# Mutating a nanobody against a MerR family regulator

The target is a MerR family transcriptional regulator from Lactobacillaceae, possibly a single domain: MMNIAQVSEKFDITKETLRYWERSGLLPTIPRNESGYRDYGEYELNWIFFIQAMRKAGVSIEALVEFVELYRLKTDTRAAQKQLLVEQRDKLEQQKREIEKTLNYLNYKLDNFENHVLNYEIEKLHYKIDKKDQ

The binder starts as this nanobody: QVQLQESGGGLVQPGGSLRLSCAASGFTSSRGIMSWVRQAPGEGREWVSFIFLLSGRTYYADSVKGRFTIARDNVKNTLYLLMDSLKSDDTAVYYCAKTEFGPGGGQYYYWGQGTQVTVSS

Modelled complex:
Amino acid sequence: MMNIAQVSEKFDITKETLRYWERSGLLPTIPRNESGYRDYGEYELNWIFFIQAMRKAGVSIEALVEFVELYRLKTDTRAAQKQLLVEQRDKLEQQKREIEKTLNYLNYKLDNFENHVLNYEIEKLHYKIDKKDQ
Amino acid sequence: QVQLQESGGGLVQPGGSLRLSCAASGFTSSRGIMSWVRQAPGEGREWVSFIFLLSGRTYYADSVKGRFTIARDNVKNTLYLLMDSLKSDDTAVYYCAKTEFGPGGGQYYYWGQGTQVTVSS
């Protein structure tokens, strides 16, 4: 059992973010102890871990709220849950491809960088730069 | 006070079409899910379709894909179910349902009274 300050430190999530997640429906209602403070058990910590992992993977707050709403329905919504996650995976794969293209372009520029020297240094450093034998 | 009122049910021949409507009132949240759920005699409830109110994403049960269309009019706060190519297996009471949210993020799921759809030759 942990209080909000301990949870904030453990997950490196601000207390304000934790309260927002509860308010927005991403987390279940957090039980309160006899003194009225939030008291996080294993169930609540597992939800926090899941939400954080999905956020780190780039899933939007909107998509996560929708996922939680599906999960809480009394009918079997697992097909819809899967479709939502597939959509998020596909977005990430597209972003990965765009990053790889940018990285390939940067690597090309870096591989050819030794062919280009500042005008002032061209005559002094040109011979020392091995552009083609590497 | 929250209310959901379905209409548009009736008797139709196999292969026919119907449009169901659900008027929603008294809800305070602009987010959540509206859905159609059906119950045939002697059976449990089966979700048919739902729509997310913020994103507009829709989902359908496999049994109705390609035949049914869910739509919502946000201005009128009305949910529709357009049912085409109806089969006898579609005979059921159709309920509209909607989420609402309480303090602390609790999710509640409210139901209408239902409208009967009967598909018979």

The site spans target helices and loops. The binder's CDR1 lies against target Glu69, Leu70 and Leu73. CDR2 meets the target's acidic Glu66 and Glu87 and nonpolar Leu70 and Ala80, while CDR3 reaches target Thr29, Glu69 and Leu73.

All structures and binding outcomes here are computed predictions, not measurements. Numbering is sequential along each chain. Mutations are in the binder, and each variant is compared with its parent, the best design so far.

## p.Arg31Met + p.Ile33Arg + p.Arg57Asn

Q: What follows from moving CDR1's arginine and removing CDR2's?

A: Computed binding goes down. No reliable pose emerges, but the cost may lie in losing salt bridges from binder Arg31 to target Glu69 and from binder Arg57 to target Glu66 and Glu87.

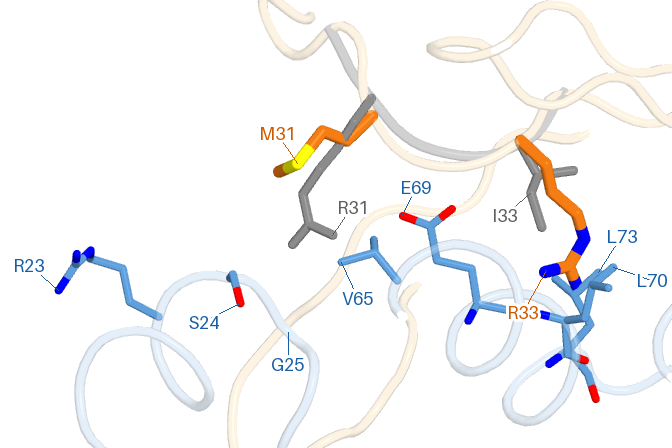
p.Arg31Met + p.Ile33Arg on the parent's pose near target Glu69 and Leu73, with old side chains gray, new ones orange and target residues blue. Only one of the repeated predictions is pictured each time, with dashes for its possible hydrogen bonds; only those that persist from model to model count as bonds in the text.

## p.Ile33Met + p.Arg57Lys + p.Gly104Gln

Q: How does a charge-preserving mutation in each CDR fare?

A: The combination is predicted to weaken binding. Its pose is uncertain, though lysine may bridge target Glu66 and Glu87 less readily than arginine.

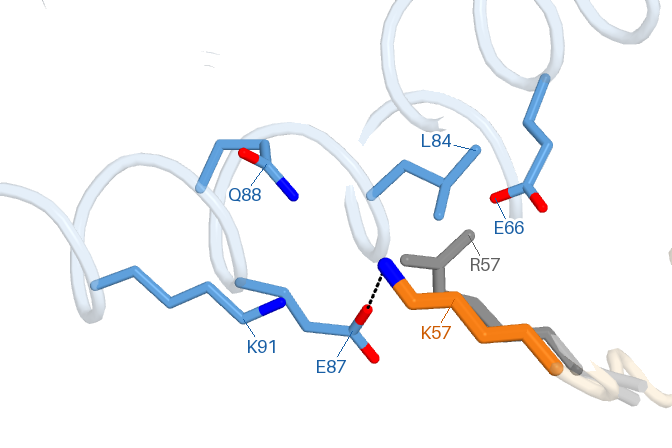
p.Arg57Lys beside target Glu66, Glu87 and Lys91.

## p.Gly105Phe

Q: What if this CDR3 glycine gains an aromatic ring?

A: The modelled interaction gets much stronger, and this variant becomes the parent. Glycine only grazes the target, whereas phenylalanine, in a shifted pose, nestles against target Leu26, Leu27, Pro28, Trp47, Val68 and Arg72. Filling this largely hydrophobic pocket probably explains the gain.

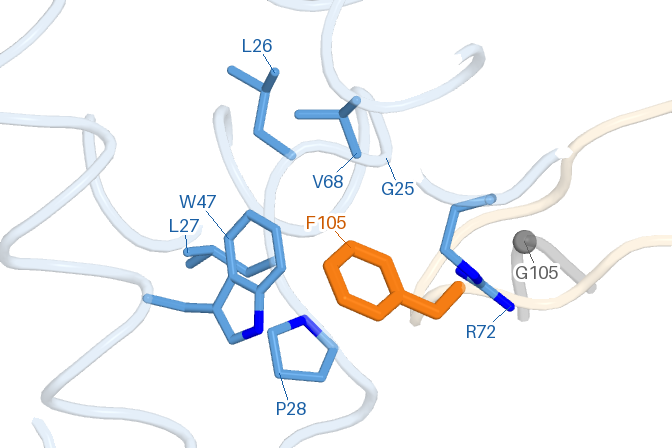
p.Gly105Phe among target Leu26, Pro28, Trp47 and Val68, with the old binder laid onto the new pose.

## p.Gly104Trp + p.Phe105Trp + p.Tyr109Gln

Q: What do adjacent tryptophans and a glutamine do in CDR3?

A: They are predicted to impair binding. Binder Trp104 takes over much of the pocket, leaving Trp105 against target Tyr43. Binder Gln109 loses tyrosine's hold on target Leu73 and Lys74. Either change could contribute.

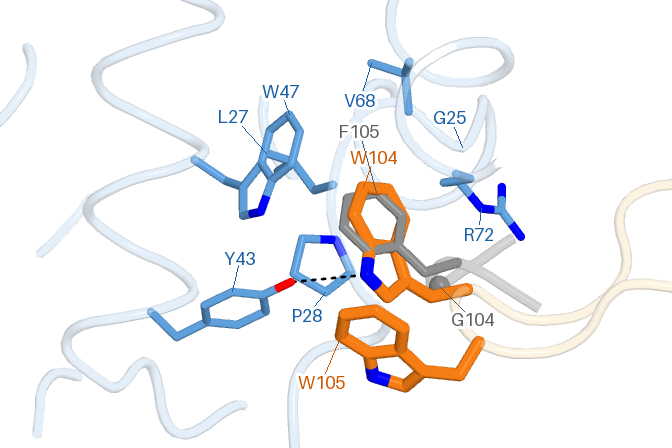
p.Gly104Trp + p.Phe105Trp near target Pro28, Tyr43 and Trp47.

## p.Gly102Tyr

Q: What about a ring on another CDR3 glycine?

A: This variant is less likely to bind, by the model. Glycine skims target Gly25, while tyrosine finds no lasting partner. Packing elsewhere rearranges, with binder Thr99 leaving target Leu73, which suggests a disturbed loop.

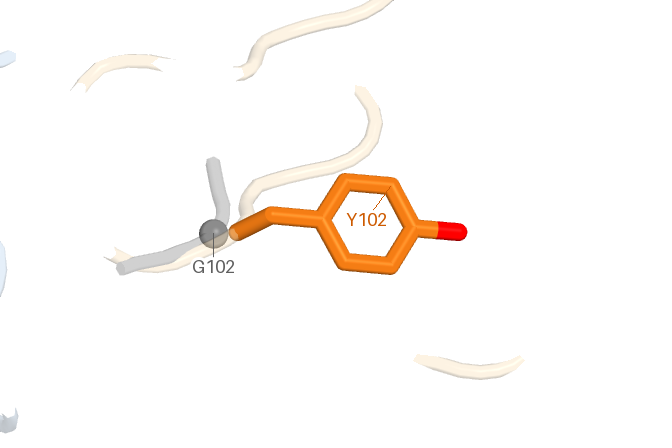
p.Gly102Tyr, with no target residue close enough to draw.

## p.Thr58Ile + p.Gly102Tyr

Q: What if that tyrosine comes with a CDR2 isoleucine?

A: The modelled interaction gets weaker. Binder position 58 brushes target Gln83 either way, and binder Tyr102 hardly reaches target Arg72. Lost packing by binder Phe50 and Thr99 against target Leu73 may matter.

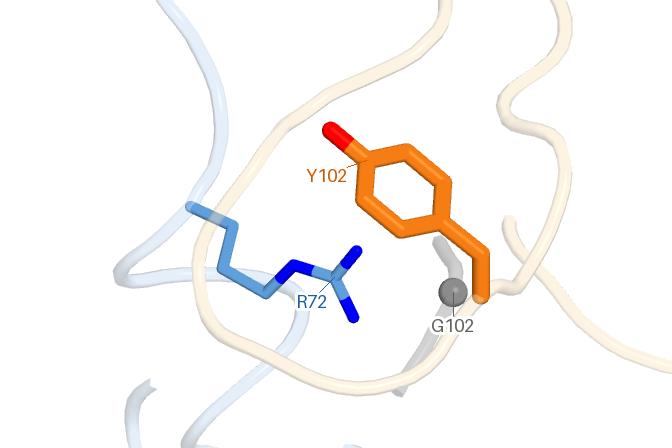
p.Gly102Tyr near target Arg72.

## p.Phe50Trp + p.Pro103Ile + p.Phe105Tyr

Q: How do larger side chains in CDR2 and CDR3 fare?

A: Computed binding drops sharply. No dependable pose shows why. Binder Trp50 might crowd target Leu70 and Leu73, or the hydroxyl of binder Tyr105 might suit the pocket poorly.

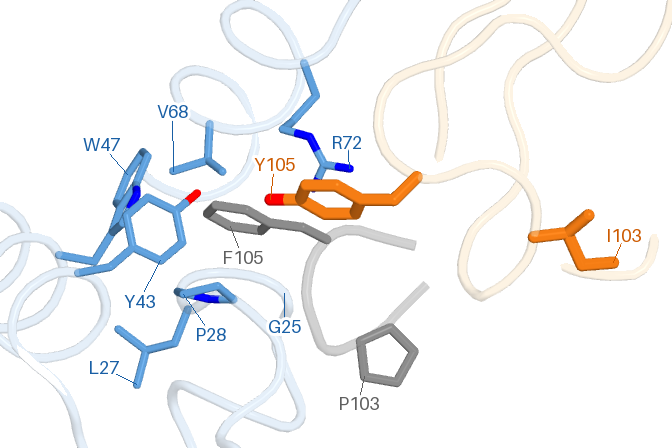
p.Pro103Ile + p.Phe105Tyr on the parent's pose near target Pro28, Trp47 and Val68.

## p.Gly104Asn + p.Phe105Gly

Q: What happens when CDR3's Gly-Phe becomes Asn-Gly?

A: Binding is predicted to weaken greatly. The pose shifts, binder Gly105 leaves the pocket empty, and binder Asn104 loses the backbone hydrogen bond to target Thr29. Both losses plausibly count.

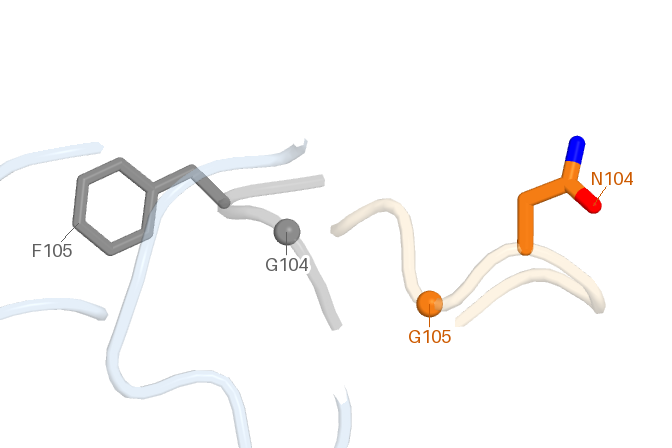
p.Gly104Asn + p.Phe105Gly, with the old binder on the new pose and no target residue close enough to draw.

## p.Thr99Ile + p.Phe105Asp + p.Gln107Leu

Q: What if CDR3 trades its Phe105 ring for an acid and gains aliphatic groups?

A: Binding becomes less likely, by the model. Binder Asp105 exchanges pocket packing for a backbone hydrogen bond to target Arg72, probably because burying charge is costly. Binder Ile99 loosens from target Leu73, and binder Leu107 moves from target Arg72 to Leu73 and Lys74.

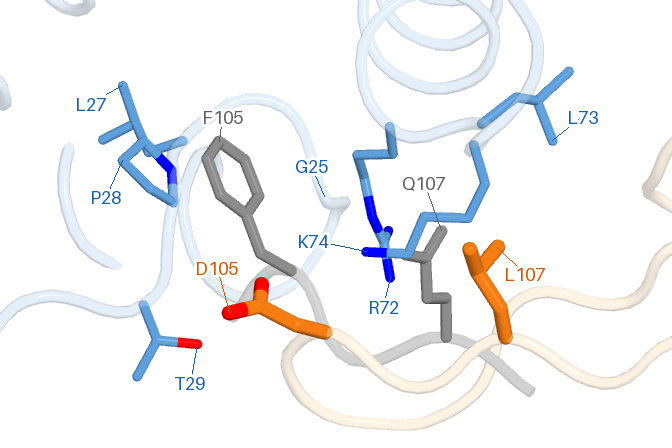
p.Phe105Asp + p.Gln107Leu near target Pro28, Arg72 and Leu73.

## p.Thr99Met

Q: What does a longer side chain do early in CDR3?

A: It is predicted to impair binding. Methionine keeps threonine's contact with target Leu73 and adds target Arg72, so the contacts do not explain the decline.

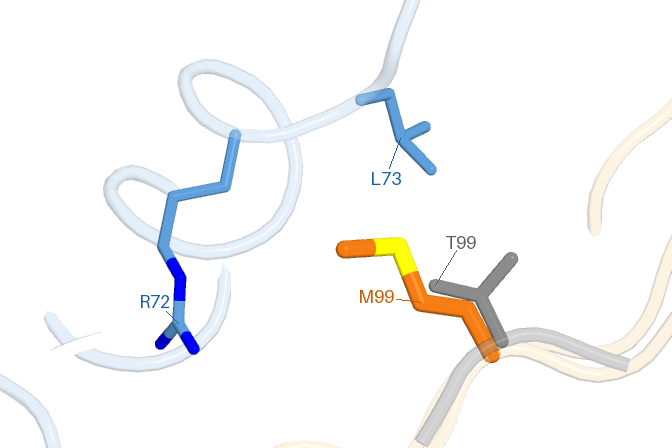
p.Thr99Met beside target Arg72 and Leu73.

## p.Tyr59Thr + p.Gly106Asp + p.Tyr109Asp

Q: What comes of shrinking a CDR2 tyrosine and making CDR3 more acidic?

A: Computed binding falls. Binder Thr59 keeps target Ala80 but loses Gln83, and binder Asp109 lets go of target Leu73 and Lys74. Lost aromatic packing may outweigh the new backbone hydrogen bond from binder Asp106 to target Arg72.

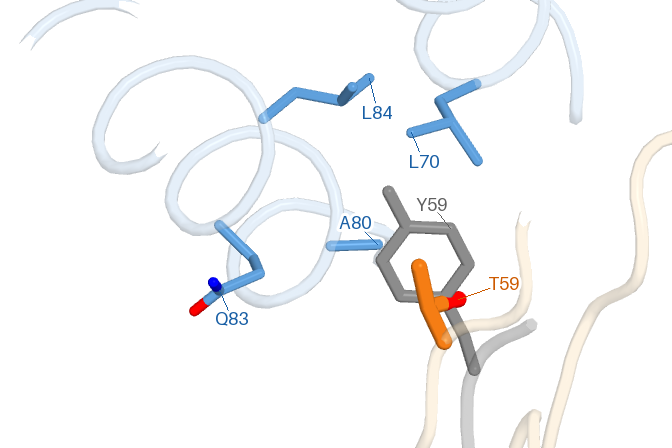
p.Tyr59Thr near target Ala80 and Gln83.

## p.Gly102Tyr + p.Gln107Thr

Q: How does binder Tyr102 fare alongside a CDR3 threonine?

A: The pair is predicted to strengthen binding and is carried forward. The backbone of binder Tyr102 now hydrogen-bonds to target Arg72. So does binder Thr107, replacing glutamine's packing and bond to that residue's backbone. Since the tyrosine alone is unfavorable, the shorter threonine may help the loop accommodate it.

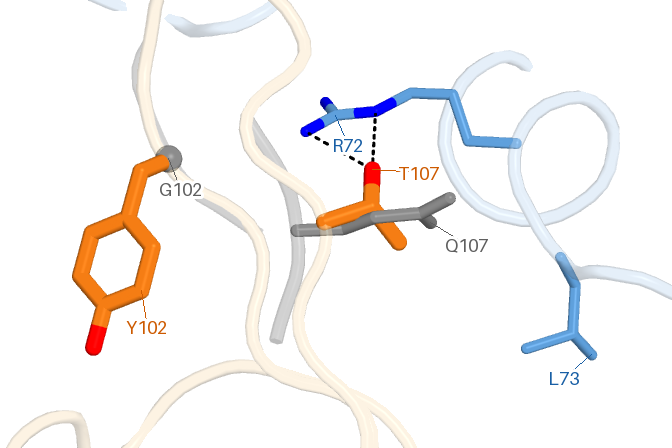
p.Gly102Tyr + p.Gln107Thr beside target Arg72 and Leu73.

## p.Thr58Ile + p.Gly106Asp + p.Tyr108Arg

Q: What if the CDR2 isoleucine joins opposite charges in CDR3?

A: Computed binding goes up, making this the parent. The backbone of binder Ile58 gains a hydrogen bond to target Gln83, and binder Arg57 settles against target Leu84. Binder Asp106 keeps glycine's backbone bond to target Arg72, while binder position 108 still lacks steady contact. No mutation can be credited alone.

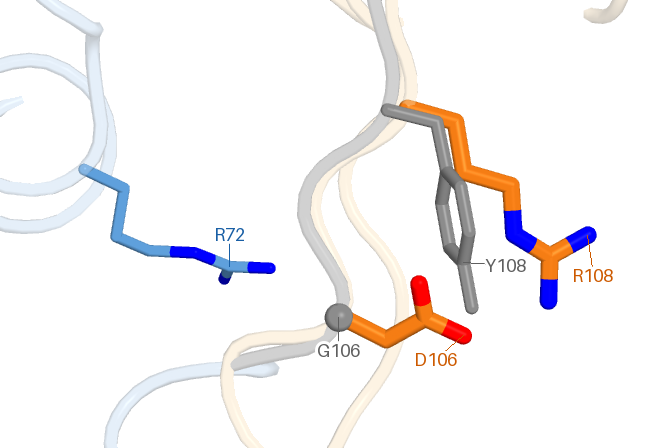
p.Gly106Asp + p.Tyr108Arg with target Arg72.

## p.Phe52Lys + p.Tyr59Met + p.Phe105Val

Q: What follows from replacing rings in CDR2 and CDR3?

A: This variant is far less likely to bind, by the model, and cannot be placed reliably. It probably sacrifices packing against target Glu66 and Leu70 (binder Phe52), Ala79 and Ala80 (binder Tyr59), and the pocket (binder Phe105).

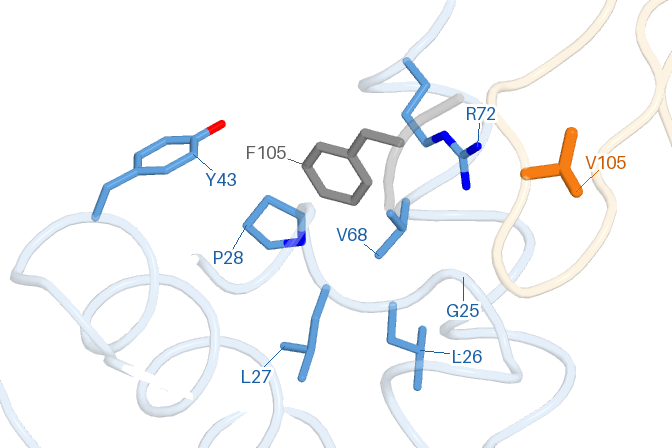
p.Phe105Val on the parent's pose near target Leu26, Pro28 and Val68.

## p.Ile33Leu + p.Arg57His + p.Tyr109Phe

Q: How do related side chains fare across the CDRs?

A: Predicted binding is essentially unchanged, and the parent stays. Binder Leu33 and Phe109 still meet target Leu73, though contact with target Lys74 goes. Binder His57 replaces salt bridges to target Glu66 and Glu87 with hydrogen bonds, which may compensate.

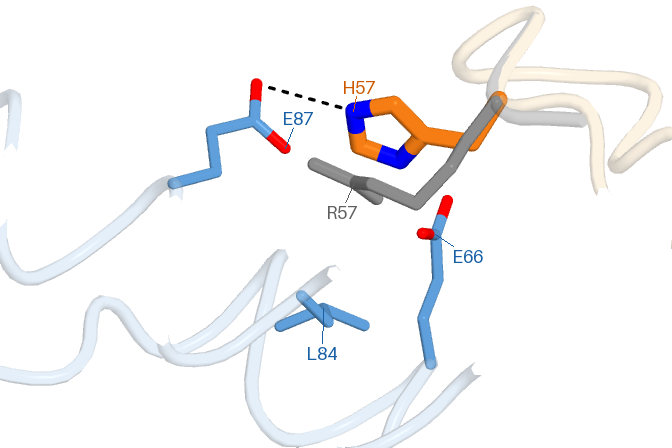
p.Arg57His beside target Glu66, Leu84 and Glu87.

## p.Phe105Gly

Q: What if only this CDR3 position reverts to glycine?

A: The modelled interaction weakens. Glycine makes a backbone hydrogen bond to target Thr29 but vacates the pocket, and binder Pro103 leaves target Arg23. The ring appears to matter in this parent too.

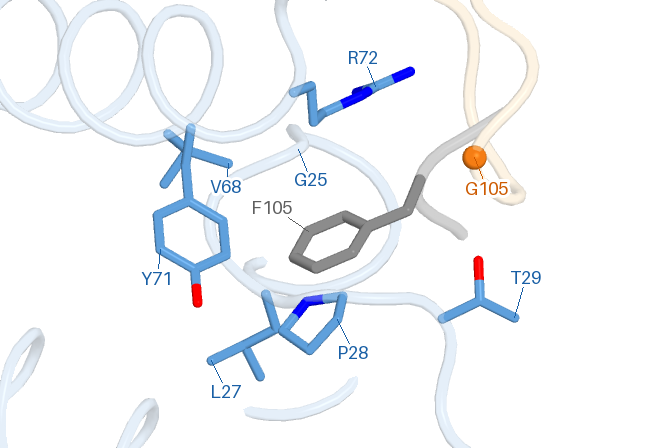
p.Phe105Gly near target Pro28, Thr29 and Val68.

## The resulting design and what the target wants

The best design carries p.Thr58Ile + p.Gly102Tyr + p.Gly105Phe + p.Gly106Asp + p.Gln107Thr + p.Tyr108Arg. It is modelled confidently and predicted to bind far better than the start.

Its sequence: QVQLQESGGGLVQPGGSLRLSCAASGFTSSRGIMSWVRQAPGEGREWVSFIFLLSGRIYYADSVKGRFTIARDNVKNTLYLLMDSLKSDDTAVYYCAKTEFYPGFDTRYYWGQGTQVTVSS

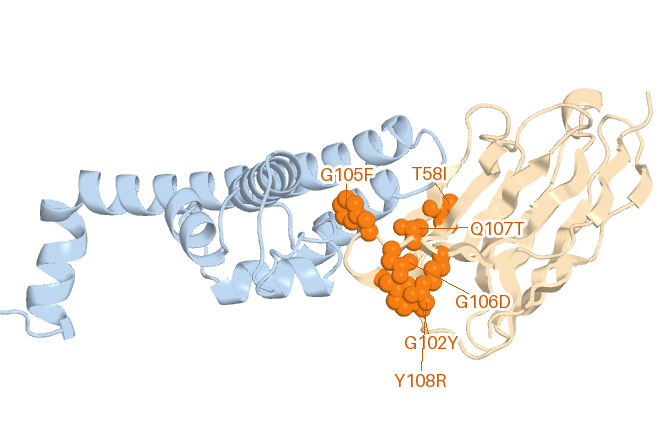
The final complex, with the target pale blue, the binder pale orange and mutated side chains as orange spheres.

Above all, the predictions favor phenylalanine at binder position 105, filling the target pocket around Leu26, Pro28, Trp47 and Val68. Nearby, they favor binder Gly104, whose backbone bonds to target Thr29, and binder Tyr102 paired with Thr107, both hydrogen-bonding to target Arg72. Binder Ile58, Asp106 and Arg108 are favored as a group.

The preferred designs also keep aromatic rings at binder positions 50, 52, 59 and 109, covering target Leu70, Leu73 and Ala80. Binder position 57 offers hydrogen-bond donors to target Glu66 and Glu87, through arginine or perhaps histidine. This evidence comes from combined mutations, so it is less certain.

The predictions argue against removing the binder's Phe105 ring, lengthening its Thr99 to methionine, introducing Tyr102 alone, or making combinations that swap its contacting aromatics for small or charged residues. Added bulk is not enough in itself: it seems to need a matching target surface.